Side-chain swaps in a nanobody designed against Imm1

The target is the immunity protein Imm1 from Thermoactinomycetaceae.

Target sequence: MKWELCLERIDYVETLPTWERVYEVIKQMDGKKLTNFSLDPLNGEGASLLCGGGDLIDGERRYKVEYFNEEDGSGYYLINPEEPEDKEYELTIQVSDVQPAKYCVKQEDVIKAFEYFYKTGQRNPELQWEEY

Starting nanobody, numbered sequentially along the chain: QVQLVESGGGLVQAGGSLRLSCAASGFTLRRAETGWYRQAPGKQRELVAAISKDGDLDYADFVKGRFTISRGNAKNTVYLQMNSLSVEDTAVYYCATTRTYFSGSITRTYWGQGTQVTVSS

Predicted complex (target, then binder):
């Protein structure tokens, strides 16, 4: 799969990133200096995968992950099924905002989602996703 | 790479009509907000018309009733039908499309290069 890596802003783009580069970007997210990035299809065909946040919440970084089908405009959020439905966390995705806890996933799941997507262009089927 | 290409501009007599097209590649317009903007020399760029992701239409007060924006999803193109043109409509016309992510936390706006509309008296 051929990707563009977009960091924080639409005009900061790296062409054909390695997986190691993407992994390092995930590690750098802190909800402050780097609050979002995406893998976008180089030719505009297929889907994008976006990650936002990285804020420390109770000693653990939390993220929101969005899969967006560029061809039909449909989208999915990665969910953490172990979070209570009525709990919320504050994540920073350029600006700070309240997010349902079920969308606030841990770094391990971000890595699993992005590694599978990097290789296949698809949502990781071993994770849970909710269409919005 | 996302590209927006405007076409359909040119020289037209006052009272005449033009149809502008904004064709997108690398980006689907079906679930995006797309608008036409114009900029006359020495003036700020201003909204002319917009169509929302849900198909709701918005027109600037100065163009109400004369212009019609529409979206052809099969051709991934947004149109601006411009009727009853006057010299005051002379400007470079730009299309812009906006996609939001994370329920609006991230907004990406893409601009075309523009097409000149010149209305002669």
């Amino acid at each position: 799969m051929k990707w563009e890596l977009c960091l924080e802003r639409i005009d900061y783009v790296e062409t054909l990133p390695t997986w190691e580069r993407v992994y390092e970007v995930i590690k750098q997210m802190d909800g402050k200096k780097l609050t979002n990035f995406s893998l976008d299809p180089l030719n505009g065909e297929g889907a994008s995968l976006l990650c936002g946040g990285g804020d420390l919440i109770d000693g653990e970084r939390r993220y929101k992950v969005e899969y967006f089908n560029e061809e039909d405009g449909s989208g999915y959020y990665l969910i953490n099924p172990e979070e209570p439905e009525d709990k919320e966390y504050e994540l920073t995705i350029q600006v700070s905002d309240v997010q349902p806890a079920k969308y606030c996933v841990k770094q391990e799941d971000v890595i699993k989602a992005f590694e599978y997507f990097y290789k296949t262009g698809q949502r990781n089927p071993e994770l849970q996703w909710e269409e919005y | 790479q996302v590209q927006l290409v405007e076409s359909g501009g040119g020289l037209v007599q006052a009272g005449g009509s033009l149809r502008l097209s904004c064709a997108a590649s690398g980006f689907t317009l079906r679930r995006a907000e797309t608008g036409w903007y114009r900029q006359a020399p020495g003036k700020q760029r201003e909204l002319v018309a917009a169509i929302s992701k849900d198909g709701d239409l918005d027109y600037a007060d100065f163009v109400k009733g004369r212009f019609t924006i529409s979206r052809g999803n099969a051709k991934n193109t947004v149109y601006l039908q411009m009727n009853s043109l006057s010299v005051e409509d002379t400007a470079v016309y730009y299309c812009a499309t906006t996609r939001t992510y994370f329920s609006g936390s991230i907004t990406r706006t893409y601009w075309g290069q523009g097409t000149q509309v010149t209305v002669s008296s």

Every structure and every effect on binding below is a computed prediction, not a measurement.

The Ile106Ser variant is assessed for binding to the target and is predicted to bind less strongly than the starting design. In the binder's CDR3, Ile106 rests against target residues Asn36, Ile93 and Gln94. With serine there, the nanobody cannot be placed reliably on the target. A small polar side chain probably leaves too much of this patch uncovered. The starting sequence remains the working design.

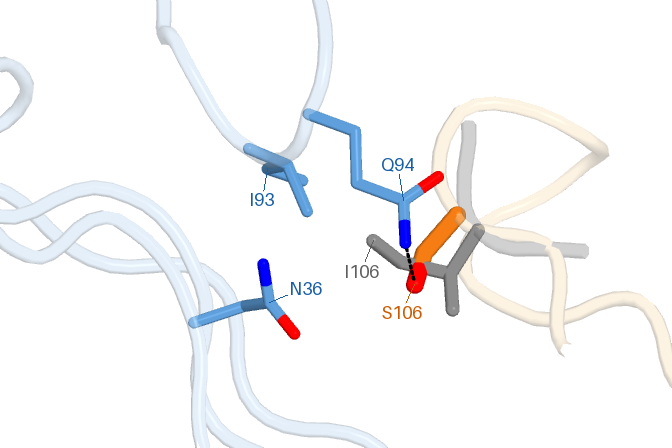
Ile106Ser beside target Asn36, Ile93 and Gln94, with the old side chain in gray, the new one in orange and target residues in blue. The close-ups each come from a single predicted structure, whose polar contacts are dashed; the text counts only contacts that most of the models share.

The Ile106Leu variant is set against the working design, and its predicted binding is superior. Leucine keeps contact with target Asn36 and Gln94 but gives up Ile93. Elsewhere, hydrogen bonds appear between the binder's Thr28 backbone and target Glu70, and between binder Ser105 and target Gln99. Leucine offers the same hydrophobic bulk with different branching, which may let the loop settle more comfortably. Ile106Leu is carried forward.

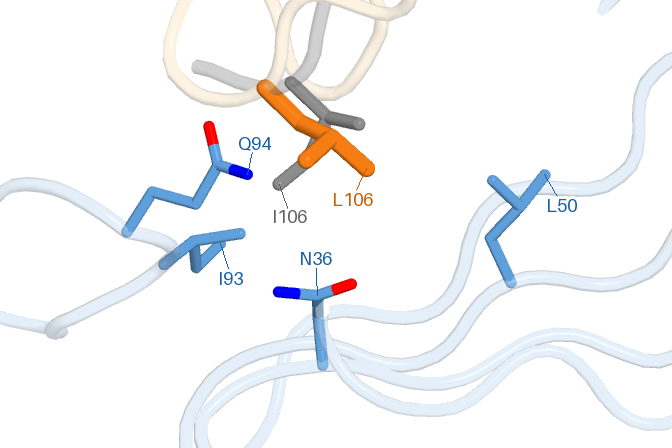
Ile106Leu with target Asn36, Leu50, Ile93 and Gln94.

Phe102Asn in CDR3, compared with the working design, produces far looser predicted binding. The phenylalanine nestles among target Leu50, Cys51, Gly52, Lys64, Val65, Glu66 and Ile93, and its backbone hydrogen-bonds to Glu66. The asparagine variant has no dependable bound arrangement, likely because a short amide cannot fill the space the ring occupies. Phe102 stays.

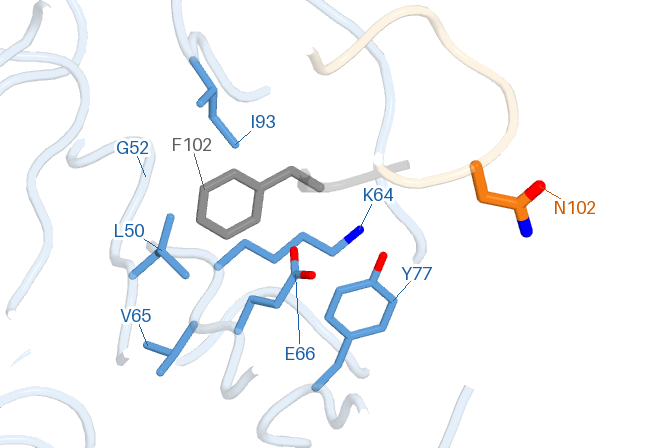
Phe102Asn laid onto the earlier design's pose, with target Leu50, Gly52, Lys64, Val65, Glu66, Tyr77 and Ile93.

The modelled interaction made by the Tyr110Ile variant loses strength against the working design. Tyr110, in CDR3, lies against target Ile10, whereas isoleucine finds no lasting partner. The binder also loses the Arg108 salt bridge to target Asp40 and the Thr28 backbone bond to target Glu70. Being hydrophobic is apparently not enough here, and the ring's reach may be what matters. The swap is dropped.

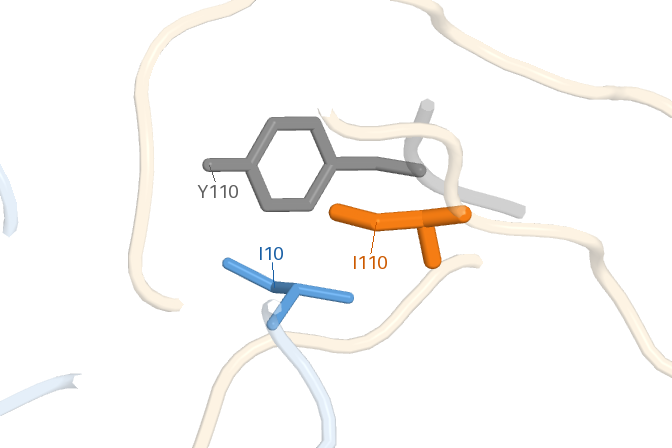
Tyr110Ile next to target Ile10.

Under Arg108Asn, binding to the target is predicted to be far worse. This CDR3 arginine leans on target Ile10, hydrogen-bonds to Ser38 and forms a salt bridge with Asp40. Asparagine only grazes target Arg9 and Ile10, and the backbone bond between binder Gln1 and target Leu42 disappears. Binder Ser105 gains backbone bonds with target Gln94 and Val95, and binder Leu106 reaches target Arg9, but these do not seem to replace a long, charged side chain. Arginine is kept.

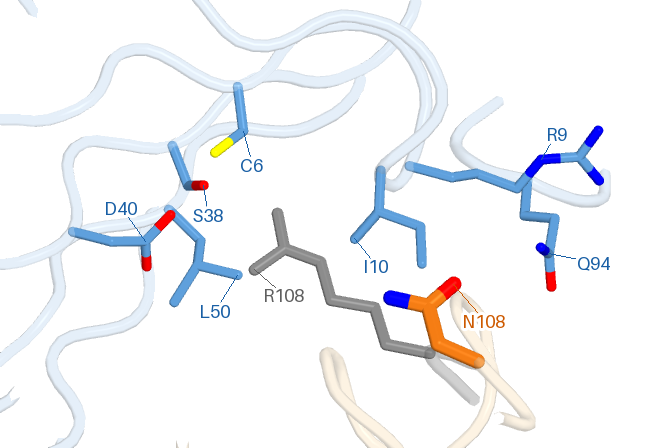
Arg108Asn among target Cys6, Arg9, Ile10, Ser38, Asp40, Leu50 and Gln94.

When Arg108Leu is assessed, the variant is expected to bind far less strongly than the working design, and it is set aside. No trustworthy placement emerges, so there are no new contacts to read. Leucine could in principle imitate the greasy stem of arginine, but it has no polar group to offer target Ser38 or Asp40, which probably accounts for the drop.

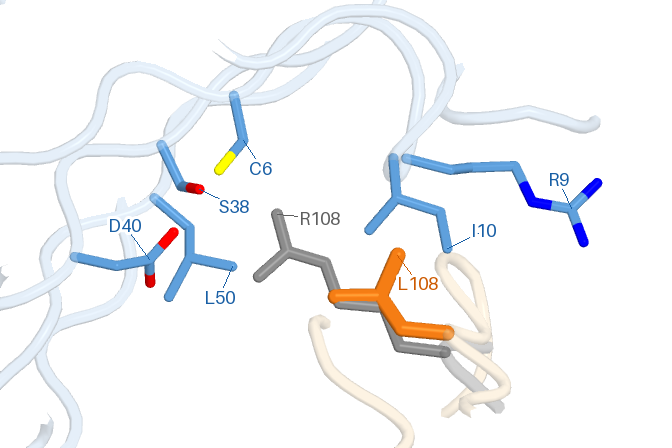
Arg108Leu with target Cys6, Arg9, Ile10, Ser38, Asp40 and Leu50.

Set against the working design, the Arg99Tyr variant shows inferior computed binding. Arg99 in CDR3 lies along target Phe68 and pairs its charge with Glu70, while tyrosine merely brushes Glu70. Binder Arg108 picks up target Cys6, but binder Gln1 and Arg31 lose their contacts with target Leu42 and Gly73, respectively. The acidic partner seems to call for a positive charge, and Arg99 is retained.

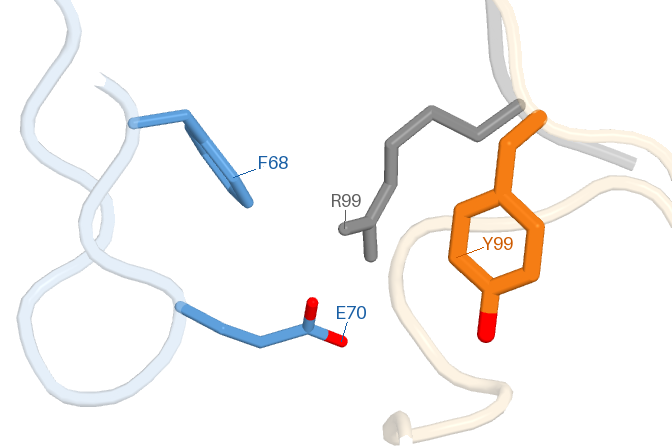
Arg99Tyr beside target Phe68 and Glu70.

Arg108His produces much looser modelled binding than the working design and is not adopted. Histidine preserves the contact with target Ile10 but makes neither the Ser38 hydrogen bond nor the Asp40 salt bridge. Binder Gln1, Thr28 and Arg99 also lose contacts with target Leu42, Glu70 and Phe68, respectively. Histidine is shorter than arginine and mostly uncharged at neutral pH. Together with asparagine and leucine, it suggests that this site needs arginine's combination of reach and charge.

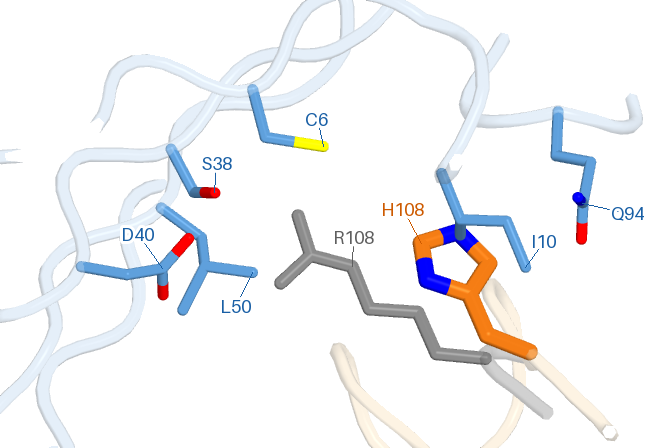
Arg108His among target Cys6, Ile10, Ser38, Asp40, Leu50 and Gln94.

The interaction made by the Phe102Gln variant is predicted to lose a great deal of strength against the working design. As with asparagine, the binder finds no well-defined position on the target. An extra methylene apparently does not make an amide a substitute for the broad nonpolar face that phenylalanine presents to target Leu50, Ile93 and their neighbours. The working design is unchanged.

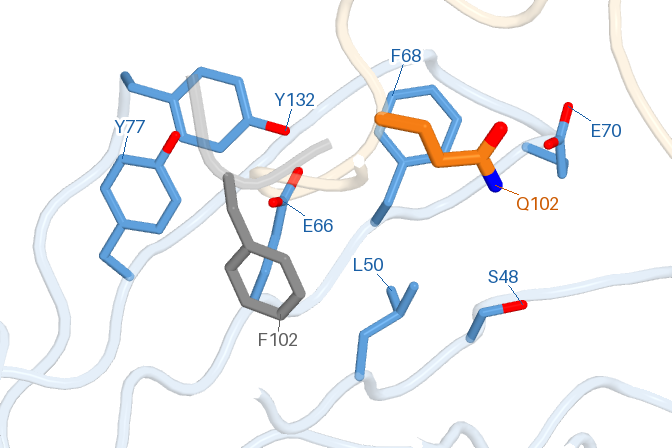
Phe102Gln laid onto the earlier design's pose, with target Ser48, Leu50, Glu66, Phe68, Glu70, Tyr77 and Tyr132.

Under Arg30Gln, in CDR1, predicted binding is better. Arg30 makes only glancing contact with target Glu71, and glutamine has no consistent target contact at all. The gain shows up next door, where binder Arg31 now hydrogen-bonds to the backbone of target Glu70 and Glu71 and rests against Asp72. The effect therefore looks indirect: removing an adjacent positive charge may free Arg31 to settle onto this acidic loop. Arg30Gln joins the working design.

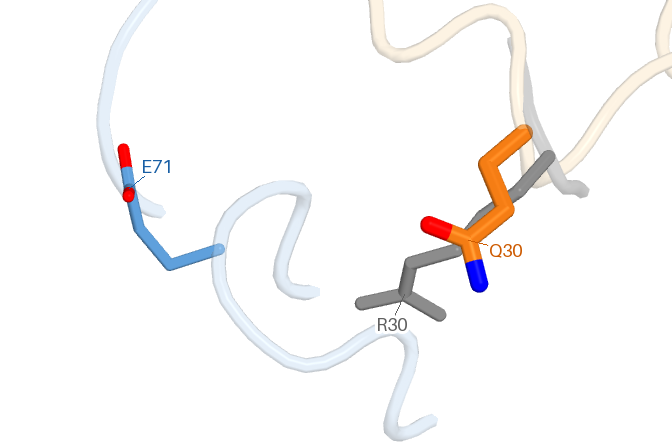
Arg30Gln near target Glu71.

Assessed for binding, the Ser103Tyr variant is computed to hold the target less strongly than the working design. Ser103 in CDR3 hydrogen-bonds to target Tyr77 through both its backbone and its side chain. Tyrosine keeps only the backbone bond, presumably because its hydroxyl sits too far out to reach the same partner. Serine stays.

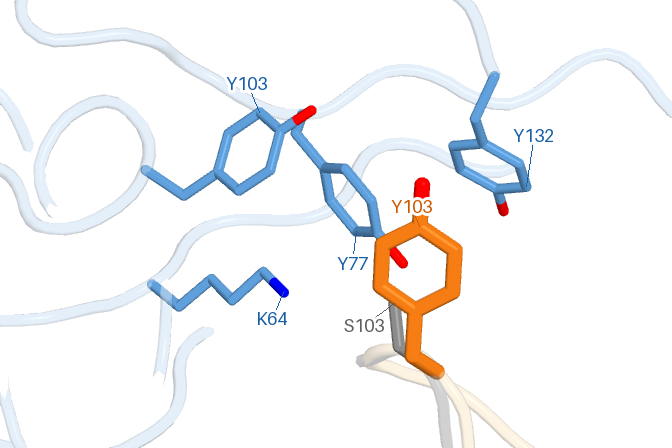
The binder's Ser103Tyr with the target's Lys64, Tyr77, Tyr103 and Tyr132.

The Phe102Asp variant is weighed against the working design, and its predicted binding is far inferior. The complex is too uncertain to yield contacts. Aspartate removes the ring, as the amides do, and it would also bring a negative charge close to target Glu66 in a partly nonpolar site, a likely further penalty. The swap is discarded.

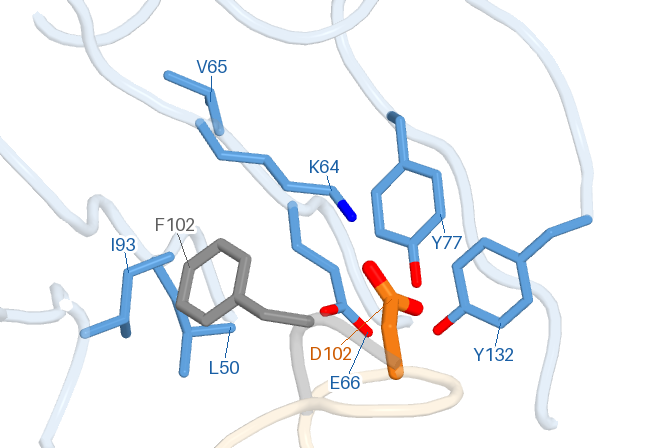
Phe102Asp laid onto the earlier design's pose, with target Leu50, Lys64, Val65, Glu66, Tyr77, Ile93 and Tyr132.

Arg31Phe in CDR1, compared with the working design, produces tighter predicted binding. Phenylalanine gives up arginine's hydrogen bonds to the backbone of target Glu70 and Glu71, keeps the contacts with Asp72 and Gly73, and adds Phe68. Ring-against-ring packing may be worth more here than hydrogen bonds that have to compete with water. Arg31Phe is carried forward.

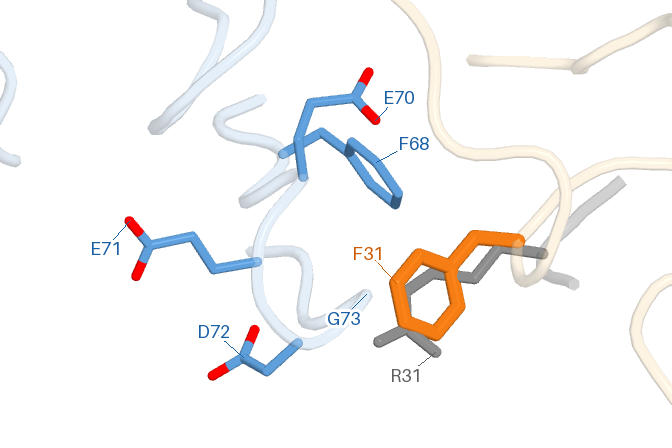
Arg31Phe with target Phe68, Glu70, Glu71, Asp72 and Gly73.

The computed interaction of the Phe102Tyr variant loses strength against the working design. Tyrosine occupies much the same site and adds hydrogen bonds to the backbone of target Cys51 and Gly52, but it no longer meets Val65. Binder Tyr101 also loses target Phe68, and binder Gln1 loses its bond with target Leu42. Making room for the hydroxyl plausibly shifts the ring and the loop around it. The penalty is milder than with the nonaromatic swaps, but phenylalanine is kept.

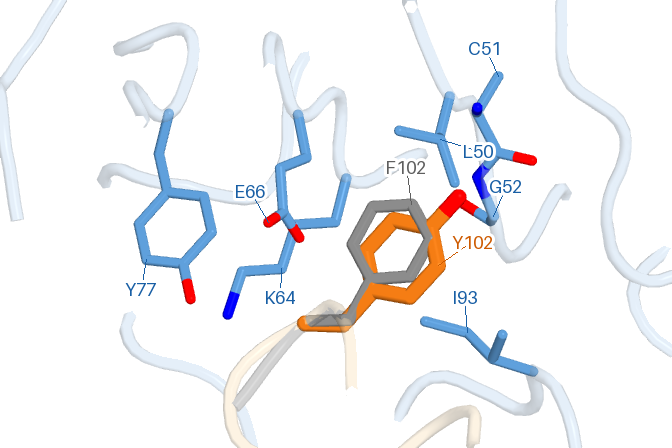
Phe102Tyr among target Leu50, Cys51, Gly52, Lys64, Glu66, Tyr77 and Ile93.

Under Phe31Ser, binding is expected to be worse than in the working design. Serine still touches target Phe68 and hydrogen-bonds to the Glu70 backbone, but it loses Asp72 and Gly73. Binder Thr28 also trades some of its hydrogen bonding with target Glu70 for a bond to the backbone of target Gly44. Phenylalanine's advantage over both serine and arginine may be that it spans target Phe68 and the adjoining Asp72 and Gly73 at once. Phe31 remains.

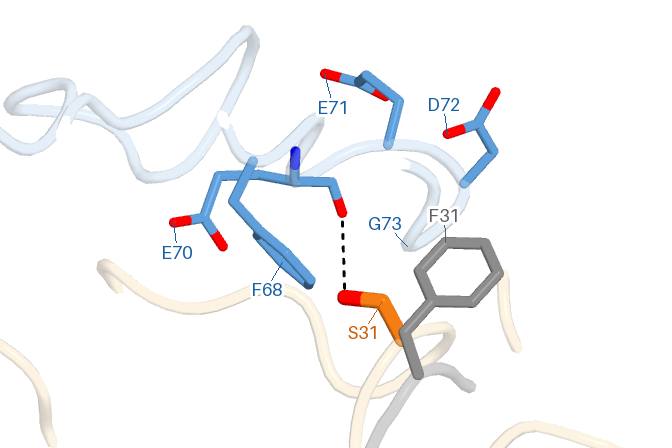
Phe31Ser with target Phe68, Glu70, Glu71, Asp72 and Gly73.

The best design overall is Arg30Gln + Arg31Phe + Ile106Leu. It is predicted to bind far better than the start, and its interface is modelled with confidence.

Final sequence: QVQLVESGGGLVQAGGSLRLSCAASGFTLQFAETGWYRQAPGKQRELVAAISKDGDLDYADFVKGRFTISRGNAKNTVYLQMNSLSVEDTAVYYCATTRTYFSGSLTRTYWGQGTQVTVSS

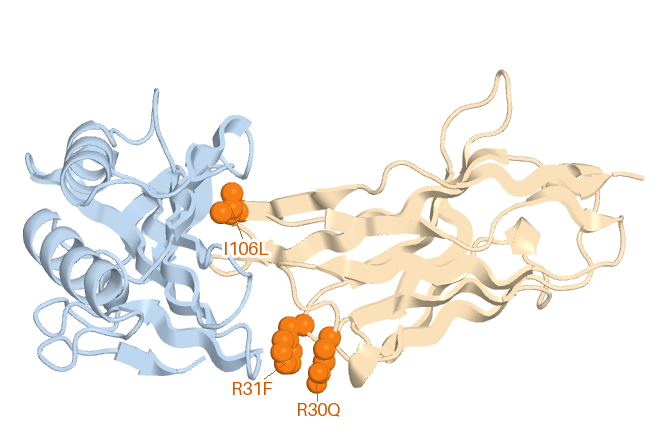
The whole final complex, with the target in pale blue, the binder in pale orange and the Arg30Gln, Arg31Phe and Ile106Leu side chains as orange spheres.

For this target, the predictions favor a CDR3 anchored by Phe102 and Arg108, where swaps cost the most. Position 102 wants a plain aromatic ring against the target strands around Leu50 and Val65, and position 108 wants a long positive side chain that reaches target Ser38 and Asp40. In support, they favor arginine at 99 for target Glu70, a small hydroxyl at 103 for target Tyr77, leucine at 106 against target Asn36 and Gln94, and tyrosine at 110 over target Ile10. In CDR1, they prefer neutral glutamine to arginine at 30, and phenylalanine at 31 beside target Phe68.

The same predictions argue against amides, acids or an added ring hydroxyl at 102, against giving up the arginines at 99 and 108, against smaller side chains at 31, 106 and 110, and against a bulky ring at 103. Avoid assuming that every acidic patch on the target wants an arginine, or that a new hydrogen bond is a gain in itself: at both 31 and 102, the modelled complex does best with a nonpolar ring that fits.